# A helical minibinder against an EthD domain protein

The starting design is a 63-residue minibinder that lays its first helix across an EthD domain-containing protein from Sphingomonadales, with its second helix resting alongside.

Target sequence: MIKHFFLISKKPHVSAAEFRDYYETRHAPLIKRLLPMFAHYERHYLDRSQSRIDATQDDPGFDVITEIHFASQSDYDAFLARLSDPAVIAEIRADEANFLISEATRSLRIDSSS

Starting binder: DDDDEDERRFAEAVDHVAYFFMMFGGFLPSAKSREDFIRHVAKNYYDLSDRQVERLVDYFRRQ

The predicted pose of the binder on its target:
């Protein structure tokens, strides 16, 4: 299993509720359609109030951890091949502009242990 | 003309690859994997000449 996280920041004028609603109802369905090779695709929204960020911790600088898995190298390579297509990139980029800051995004390979 | 068309396609390829590295750069951890991606995009989707493909690779090597 190949695992990656995206650390994604909402646009300043989009509320946390609007961000979650747009991501779940518009962006995630689009991503599933364009990039169907994920073995797992999950959004983990920060709960700032229950994390004491305003009281005891510095803000982490992102709003959601998007977790994706690939079952094989072949699926991983298919993902990269889809992102080589200008039409796919254009659709993703246009939708991101509605709710998130693309240039603040961090993509990270994850090495999990149990 | 052909030179103007080639420069337009080169500029579009730059924009595509720059966006990919901004959003998905963590998926290509090595210089070789990044250069392979650049060549793939340039040749297969932007129809760049071999000279323009190497120009694009050199452009991002400075990143």
């Amino acid at each position: 299993m190949i695992k990656h996280f995206f650390l994604i920041s909402k646009k300043p004028h989009v509320s946390a509720a609007e961000f979650r609603d747009y991501y779940e109802t518009r962006h995630a369905p689009l991503i599933k359609r364009l990039l169907p090779m994920f073995a797992h695709y999950e959004r983990h929204y920060l709960d700032r109030s229950q994390s004491r960020i305003d009281a005891t911790q510095d803000d982490p600088g992102f709003d959601v951890i998007t977790e994706i898995h690939f079952a094989s190298q072949s699926d991983y390579d298919a993902f990269l091949a889809r992102l080589s297509d200008p039409a796919v990139i254009a659709e993703i980029r246009a939708d991101e502009a509605n709710f998130l800051i693309s240039e603040a995004t961090r993509s990270l390979r994850i090495d999990s242990s149990s | 003309d052909d030179d103007d068309e080639d420069e337009r396609r080169f500029a579009e390829a730059v924009d595509h690859v720059a966006y990919f590295f901004m959003m998905f750069g963590g998926f290509l951890p090595s210089a070789k994997s990044r250069e392979d991606f650049i060549r793939h995009v340039a040749k297969n989707y932007y129809d760049l000449s071999d000279r323009q493909v190497e120009r694009l690779v050199d452009y991002f090597r400075r990143q």

At one end of the site, the binder's Asp15, His16 and Tyr19 meet a helical stretch of the target running from Leu83 to Glu96. Further along, binder residues Phe20, Phe24 and Phe27 sit against a largely hydrophobic surface that includes the target's Phe6, Phe79, Leu80 and Leu83. The binder's second helix covers target Ser84 through Pro86.

All structures and effects described here are model predictions, and none has been checked by experiment. Each variant carries one mutation in the binder and is compared with the parent, meaning the best design up to that point.

## Helix 1 and the adjoining loop

Given the mutation of tyrosine 19 to asparagine, the model expects greatly diminished binding. In the parent, the ring lies against the target's Ile89 and Arg93, and the tyrosine hydrogen-bonds to target Glu96. Asparagine is probably too short and polar to do both jobs. The variant has no reliable docked structure, so its new contacts are unknown.

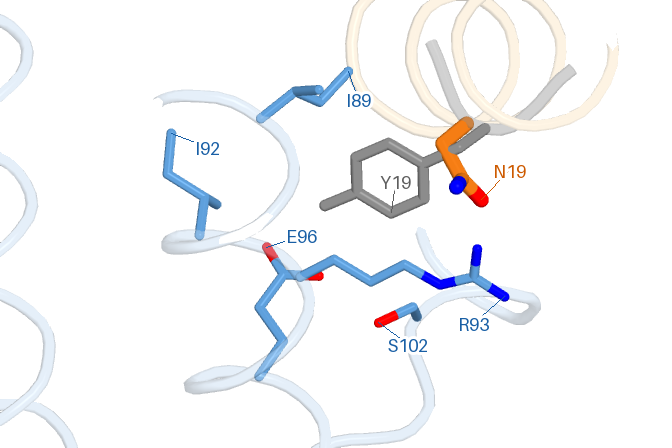
Tyrosine 19 to asparagine near target Ile89, Arg93 and Glu96, with the old side chain in gray, the new one in orange and target residues in blue. These views use one predicted model apiece and draw its polar contacts as dashes; the discussion ignores those that don't recur across predictions.

Changing leucine 28 to phenylalanine in the binder is expected to lower affinity sharply. This loop residue only grazes the target's Leu80, and phenylalanine makes fuller contact with it. However, binder Gly26 loses its backbone hydrogen bond to target Ser107, and binder Phe27 leaves target Ile68 and Phe70. The bulkier ring seems to gain its own contact by displacing its neighbors.

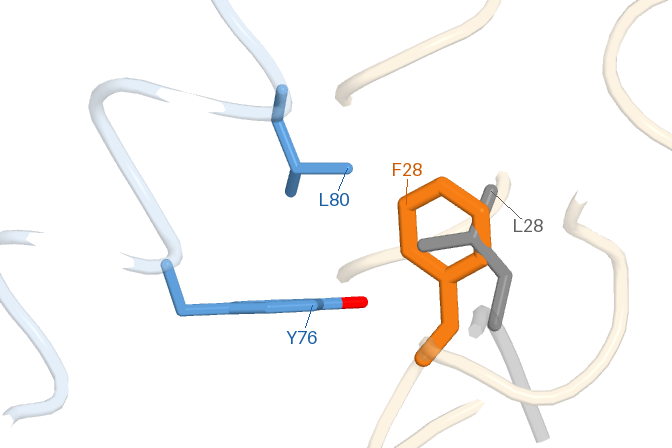
Leucine 28 to phenylalanine, with target Tyr76 and Leu80.

## Helix 2 over the target's Ser84

With tyrosine 45 changed to leucine, the binder's predicted hold on the target loosens drastically. The parent's tyrosine spreads over target Ser84, Asp85 and Pro86, whereas the leucine variant cannot be placed on the target with confidence. Aromatic rings often stack well on proline, and a branched aliphatic side chain may be a poor substitute for that flat face.

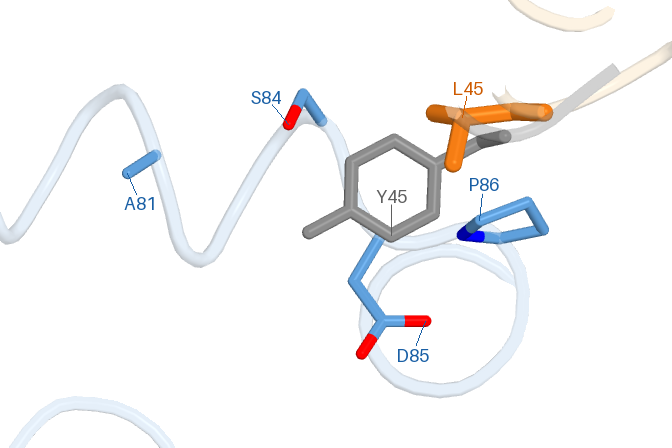
Tyrosine 45 to leucine, with target Ser84, Asp85 and Pro86.

For the binder in complex with the target, valine 41 to threonine is predicted to enhance affinity. Valine simply rests against the target's Ser84. Threonine has nearly the same shape but swaps a methyl for a hydroxyl, so it keeps that contact and adds a hydrogen bond to the serine. Binder Phe37 also picks up target Leu83. Giving a polar target group a partner without adding bulk is the likely benefit, and this variant becomes the parent.

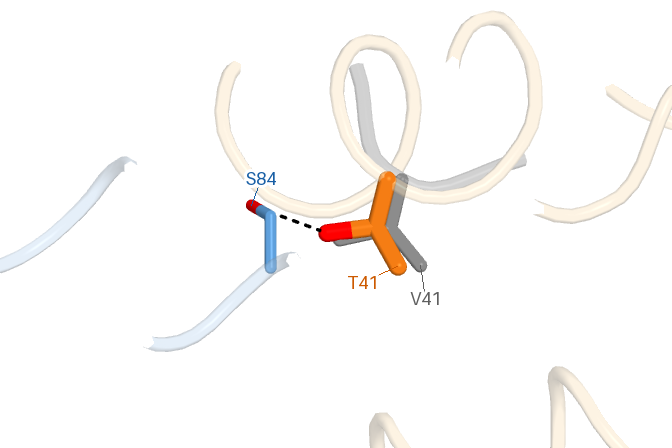
Valine 41 to threonine, with target Ser84.

## Helix 1 against the target's strands and helices

In silico, glycine 26 to serine should make little difference to affinity. Serine keeps glycine's backbone hydrogen bond to target Ser107, adds hydrogen bonds to the target's His4, Ser107 and Leu108 backbone, and reaches target Arg109. Binder Phe27 gains target Leu80, but it loses target Ser107, as does the backbone of binder Met23. These trades may cancel, particularly since polar groups must shed water to pair up. The parent keeps its glycine.

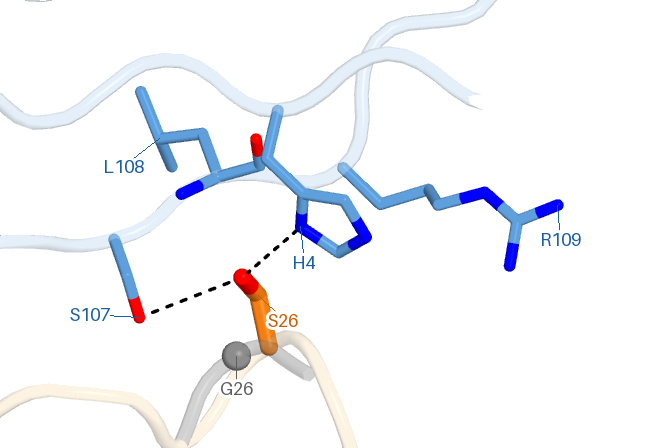
Glycine 26 to serine, with target His4, Ser107, Leu108 and Arg109.

Given histidine 16 to lysine, the model expects far weaker binding. Histidine hydrogen-bonds to the backbone of target Leu83 while nestling against target Ser84, Pro86 and Ile89. Lysine retains only Pro86 and Ile89, and further away, binder Gly26 and Phe27 lose their contacts with target Ser107. A flexible chain apparently cannot replace a compact ring that holds its hydrogen-bonding group in place.

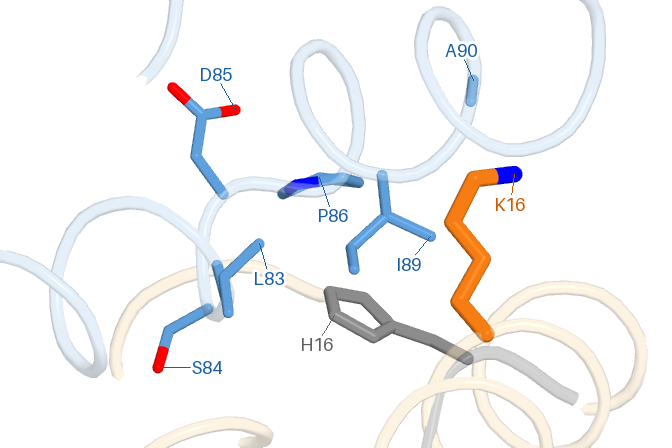
Histidine 16 to lysine, with target Leu83, Ser84, Pro86 and Ile89.

Mutating tyrosine 19 to glycine in the binder is expected to reduce affinity severely. The packing against target Ile89 and the hydrogen bond to target Glu96 vanish, leaving only a faint contact with target Arg93. Binder Met23, Gly26 and Phe27 also lose contacts with target Ser107. Glycine can destabilize a helix, but since asparagine fares badly too, the missing tyrosine side chain is the simpler explanation.

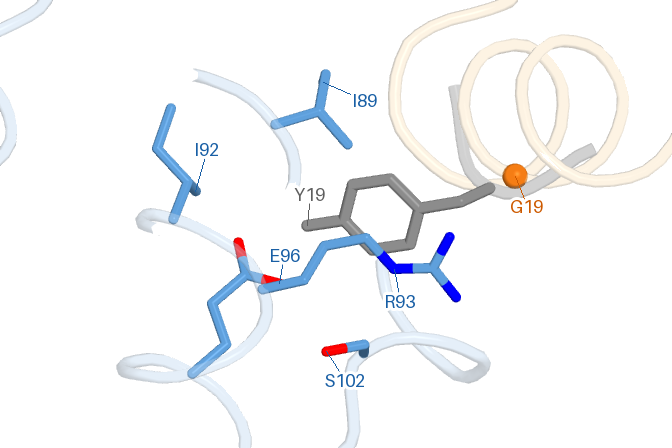
Tyrosine 19 to glycine, with target Ile89, Arg93 and Glu96.

## The rim of the interface

With histidine 40 changed to tyrosine, the modelled grip on the target is essentially unchanged. Histidine, on helix 2, just brushes target Ser84, while tyrosine lies against both Ala81 and Ser84 of the target. Covering these small residues at the edge probably buries too little hydrophobic surface to matter, and the mutation is not kept.

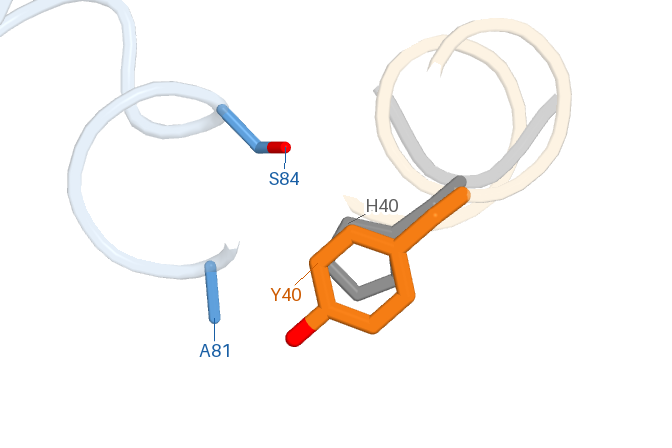
Histidine 40 to tyrosine, with target Ala81 and Ser84.

In the complex, methionine 22 to arginine is a predicted affinity-reducing change. Methionine, on helix 1, leans on the target's Ser102 and Glu103. Arginine might look like a natural partner for that glutamate, but it hydrogen-bonds to the backbone and forms no salt bridge. Contact with Ser102 goes, and binder Met23 slips off target Glu96. The lost packing plausibly outweighs the new hydrogen bond.

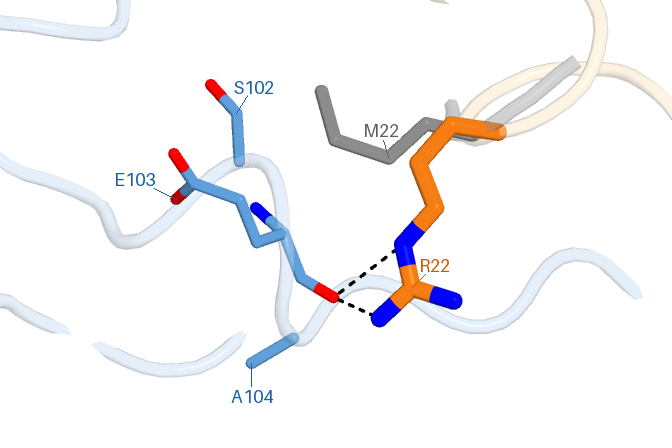
Methionine 22 to arginine, with target Ser102, Glu103 and Ala104.

In silico, glycine 25 to asparagine should leave affinity about where it is. Both residues, near the end of helix 1, hydrogen-bond to target Ser107 through their backbone, and the added side chain finds no partner. Binder Phe27 gains a contact with target Leu80. A backbone interaction can survive a side-chain swap, which may explain the tolerance. Glycine stays in the parent.

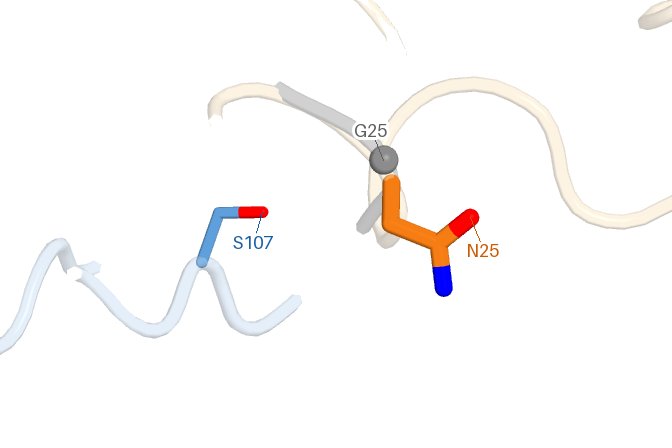
Glycine 25 to asparagine, with target Ser107.

## The target's Leu80 and Leu83

Given phenylalanine 20 to lysine, the model expects a steep fall in binding. The parent's ring sits in the middle of helix 1 against target Leu80 and Leu83, while the variant yields no trustworthy bound arrangement. Lysine would remove the aromatic packing and bring a charge to two leucines that cannot compensate it, which is the likely problem.

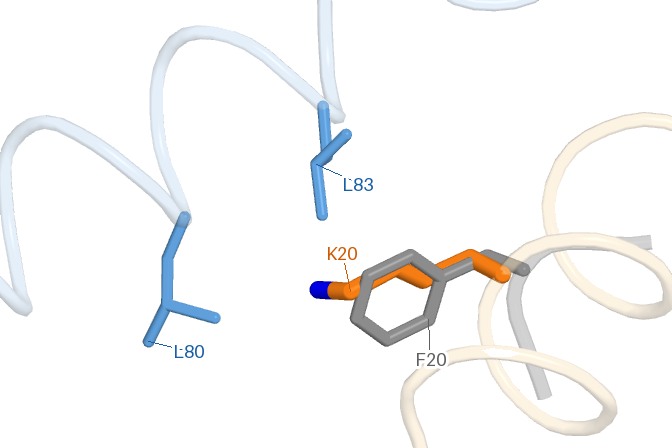
Phenylalanine 20 to lysine, with target Leu80 and Leu83.

## Helix 2 from Arg109 to Ser84 of the target

Changing serine 33 to glutamate in the binder is expected to raise affinity. Serine has no consistent contact with the target, and glutamate only just reaches target Arg109. The larger changes are nearby: binder Pro29 now meets Arg109, and binder Phe27 trades packing on target Phe70 and Tyr76 for target Phe5 and Leu108. Attraction between opposite charges may draw this region toward the target's strand, although no salt bridge appears. This variant, carrying both Thr41 and Glu33, becomes the parent.

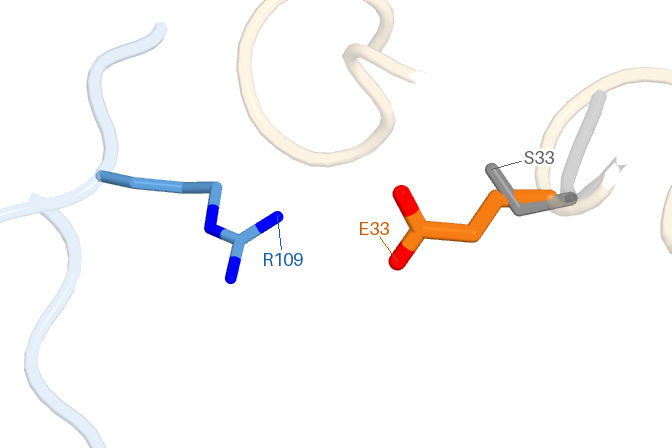
Serine 33 to glutamate, with target Arg109.

With threonine 41 changed back to valine, the predicted hold loosens greatly. Valine still touches target Ser84 but cannot hydrogen-bond to it. Binder Phe27 returns to target Phe70 and Tyr76, giving up Phe5 and Leu108, and binder Pro29 leaves target Arg109. A backbone hydrogen bond from binder Gly25 to target Ser107 appears without offsetting the loss. Since Glu33 is still present, the parent's seating seems to depend on the threonine hydroxyl as well, and Thr41 stays.

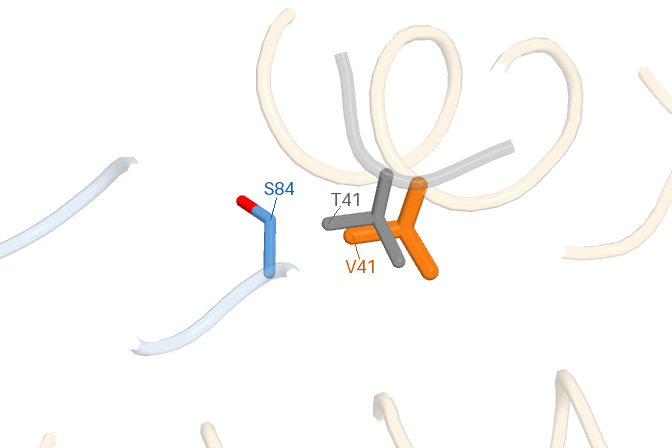
Threonine 41 to valine, with target Ser84.

For the bound complex, phenylalanine 37 to tyrosine is computed to be roughly affinity-neutral. Either ring packs against target Leu83 and Ser84. Tyrosine adds a hydrogen bond to the Leu83 backbone, and the backbone of binder Phe27 gains one to target Arg109. The contacts do not explain why this brings no clear gain, though binder His16 already partners the Leu83 backbone. Phenylalanine is retained.

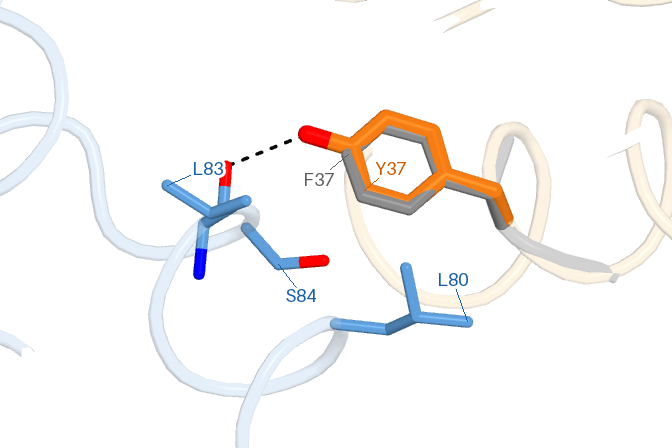
Phenylalanine 37 to tyrosine, with target Leu80, Leu83 and Ser84.

## The ring side chains along helix 1

In silico, histidine 16 to valine should lower affinity a great deal. Valine scarcely reaches target Ile89 and loses histidine's other contacts. The disruption runs down the helix, with binder Phe20, Phe24 and Phe27 losing target Leu80, Phe79 and Phe5, respectively. Lysine and valine are very different, yet both give up the hydrogen bond to the target's Leu83 backbone and the packing on its Ser84, suggesting that these help position the whole helix.

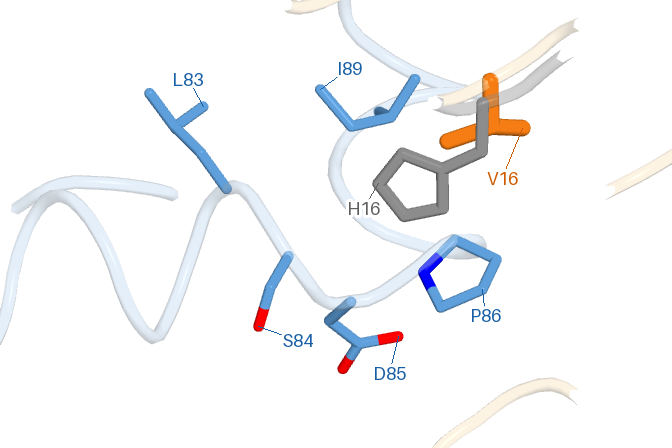
Histidine 16 to valine, with target Leu83, Ser84, Pro86 and Ile89.

Given phenylalanine 24 to methionine, the model expects much poorer binding. Phenylalanine spans the target's Phe6, Phe79 and Leu83, while methionine keeps the two aromatic partners but misses the leucine. Binder Met23 also loses target Glu96, binder Gly26 its hydrogen bond to target Ser107, and binder Phe27 target Phe5. Hydrophobicity alone seems insufficient here, where a broad, rigid ring can meet all three partners.

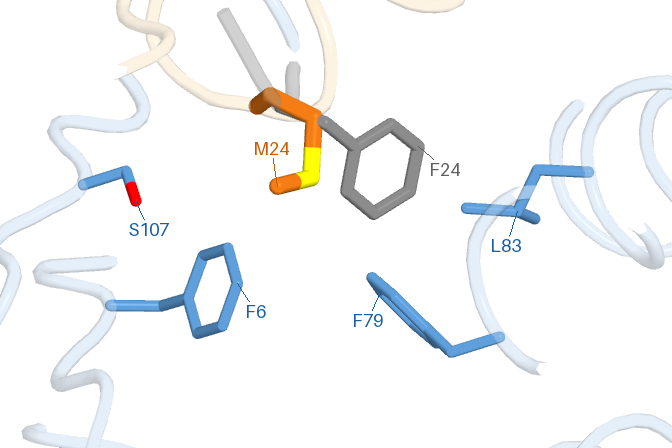
Phenylalanine 24 to methionine, with target Phe6, Phe79 and Leu83.

Mutating phenylalanine 27 to tryptophan in the binder is expected to lower affinity. Tryptophan keeps the packing on target His4, Phe6, Phe79, Ser107 and Leu108 and the backbone hydrogen bond to target Tyr76. It also reaches target Ile68 and Phe70 and replaces packing on target Phe5 with a hydrogen bond to that residue's backbone. The contacts alone do not account for the drop, though the larger ring may crowd the pocket. The parent is unchanged.

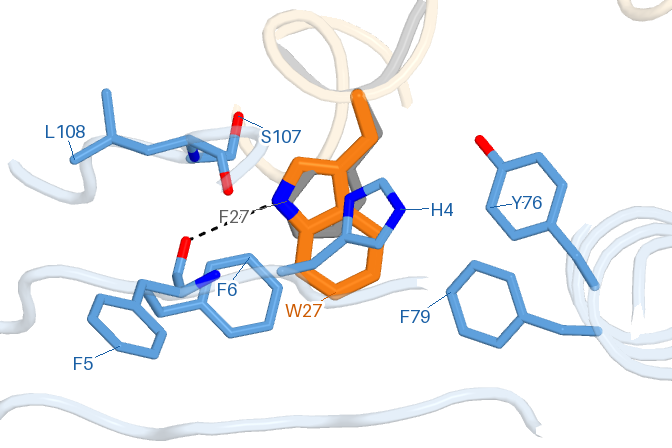
Phenylalanine 27 to tryptophan, with target His4, Phe5, Phe6, Phe79 and Leu108.

## What this target wants from a binder

The best design carries valine 41 to threonine and serine 33 to glutamate. It is predicted to bind better than the starting design, with a confidently modelled interface.

Final binder: DDDDEDERRFAEAVDHVAYFFMMFGGFLPSAKEREDFIRHTAKNYYDLSDRQVERLVDYFRRQ

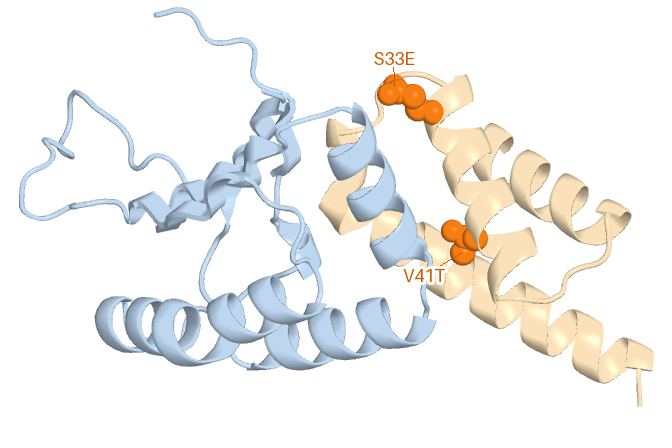
The whole final complex, with the target in pale blue, the binder in pale orange and the side chains that differ from the start as orange spheres.

The predictions favor a row of rings on helix 1. Binder Phe20, Phe24 and Phe27 cover the hydrophobic surface formed by target Phe6, Phe79, Leu80 and Leu83. Binder His16 combines packing with a hydrogen bond to the target's Leu83 backbone, and binder Tyr19 does likewise with target Ile89, Arg93 and Glu96. Binder Asp15 forms a salt bridge to that arginine and Met23 packs nearby, but neither is varied here.

On helix 2, the model prefers tyrosine at 45 over target Pro86, threonine at 41 to pair a hydroxyl with target Ser84, and, alongside that threonine, glutamate at 33 near target Arg109. Binder positions 25, 26, 37 and 40 accept the substitutions tried without a clear gain.

The predictions argue against swapping the rings at binder positions 16, 19, 20, 24 and 45 for smaller or more flexible side chains, putting a positive charge at 20 or 22, or enlarging 27 or 28. They favor small chemical adjustments that leave the existing packing largely in place over simply adding contacts.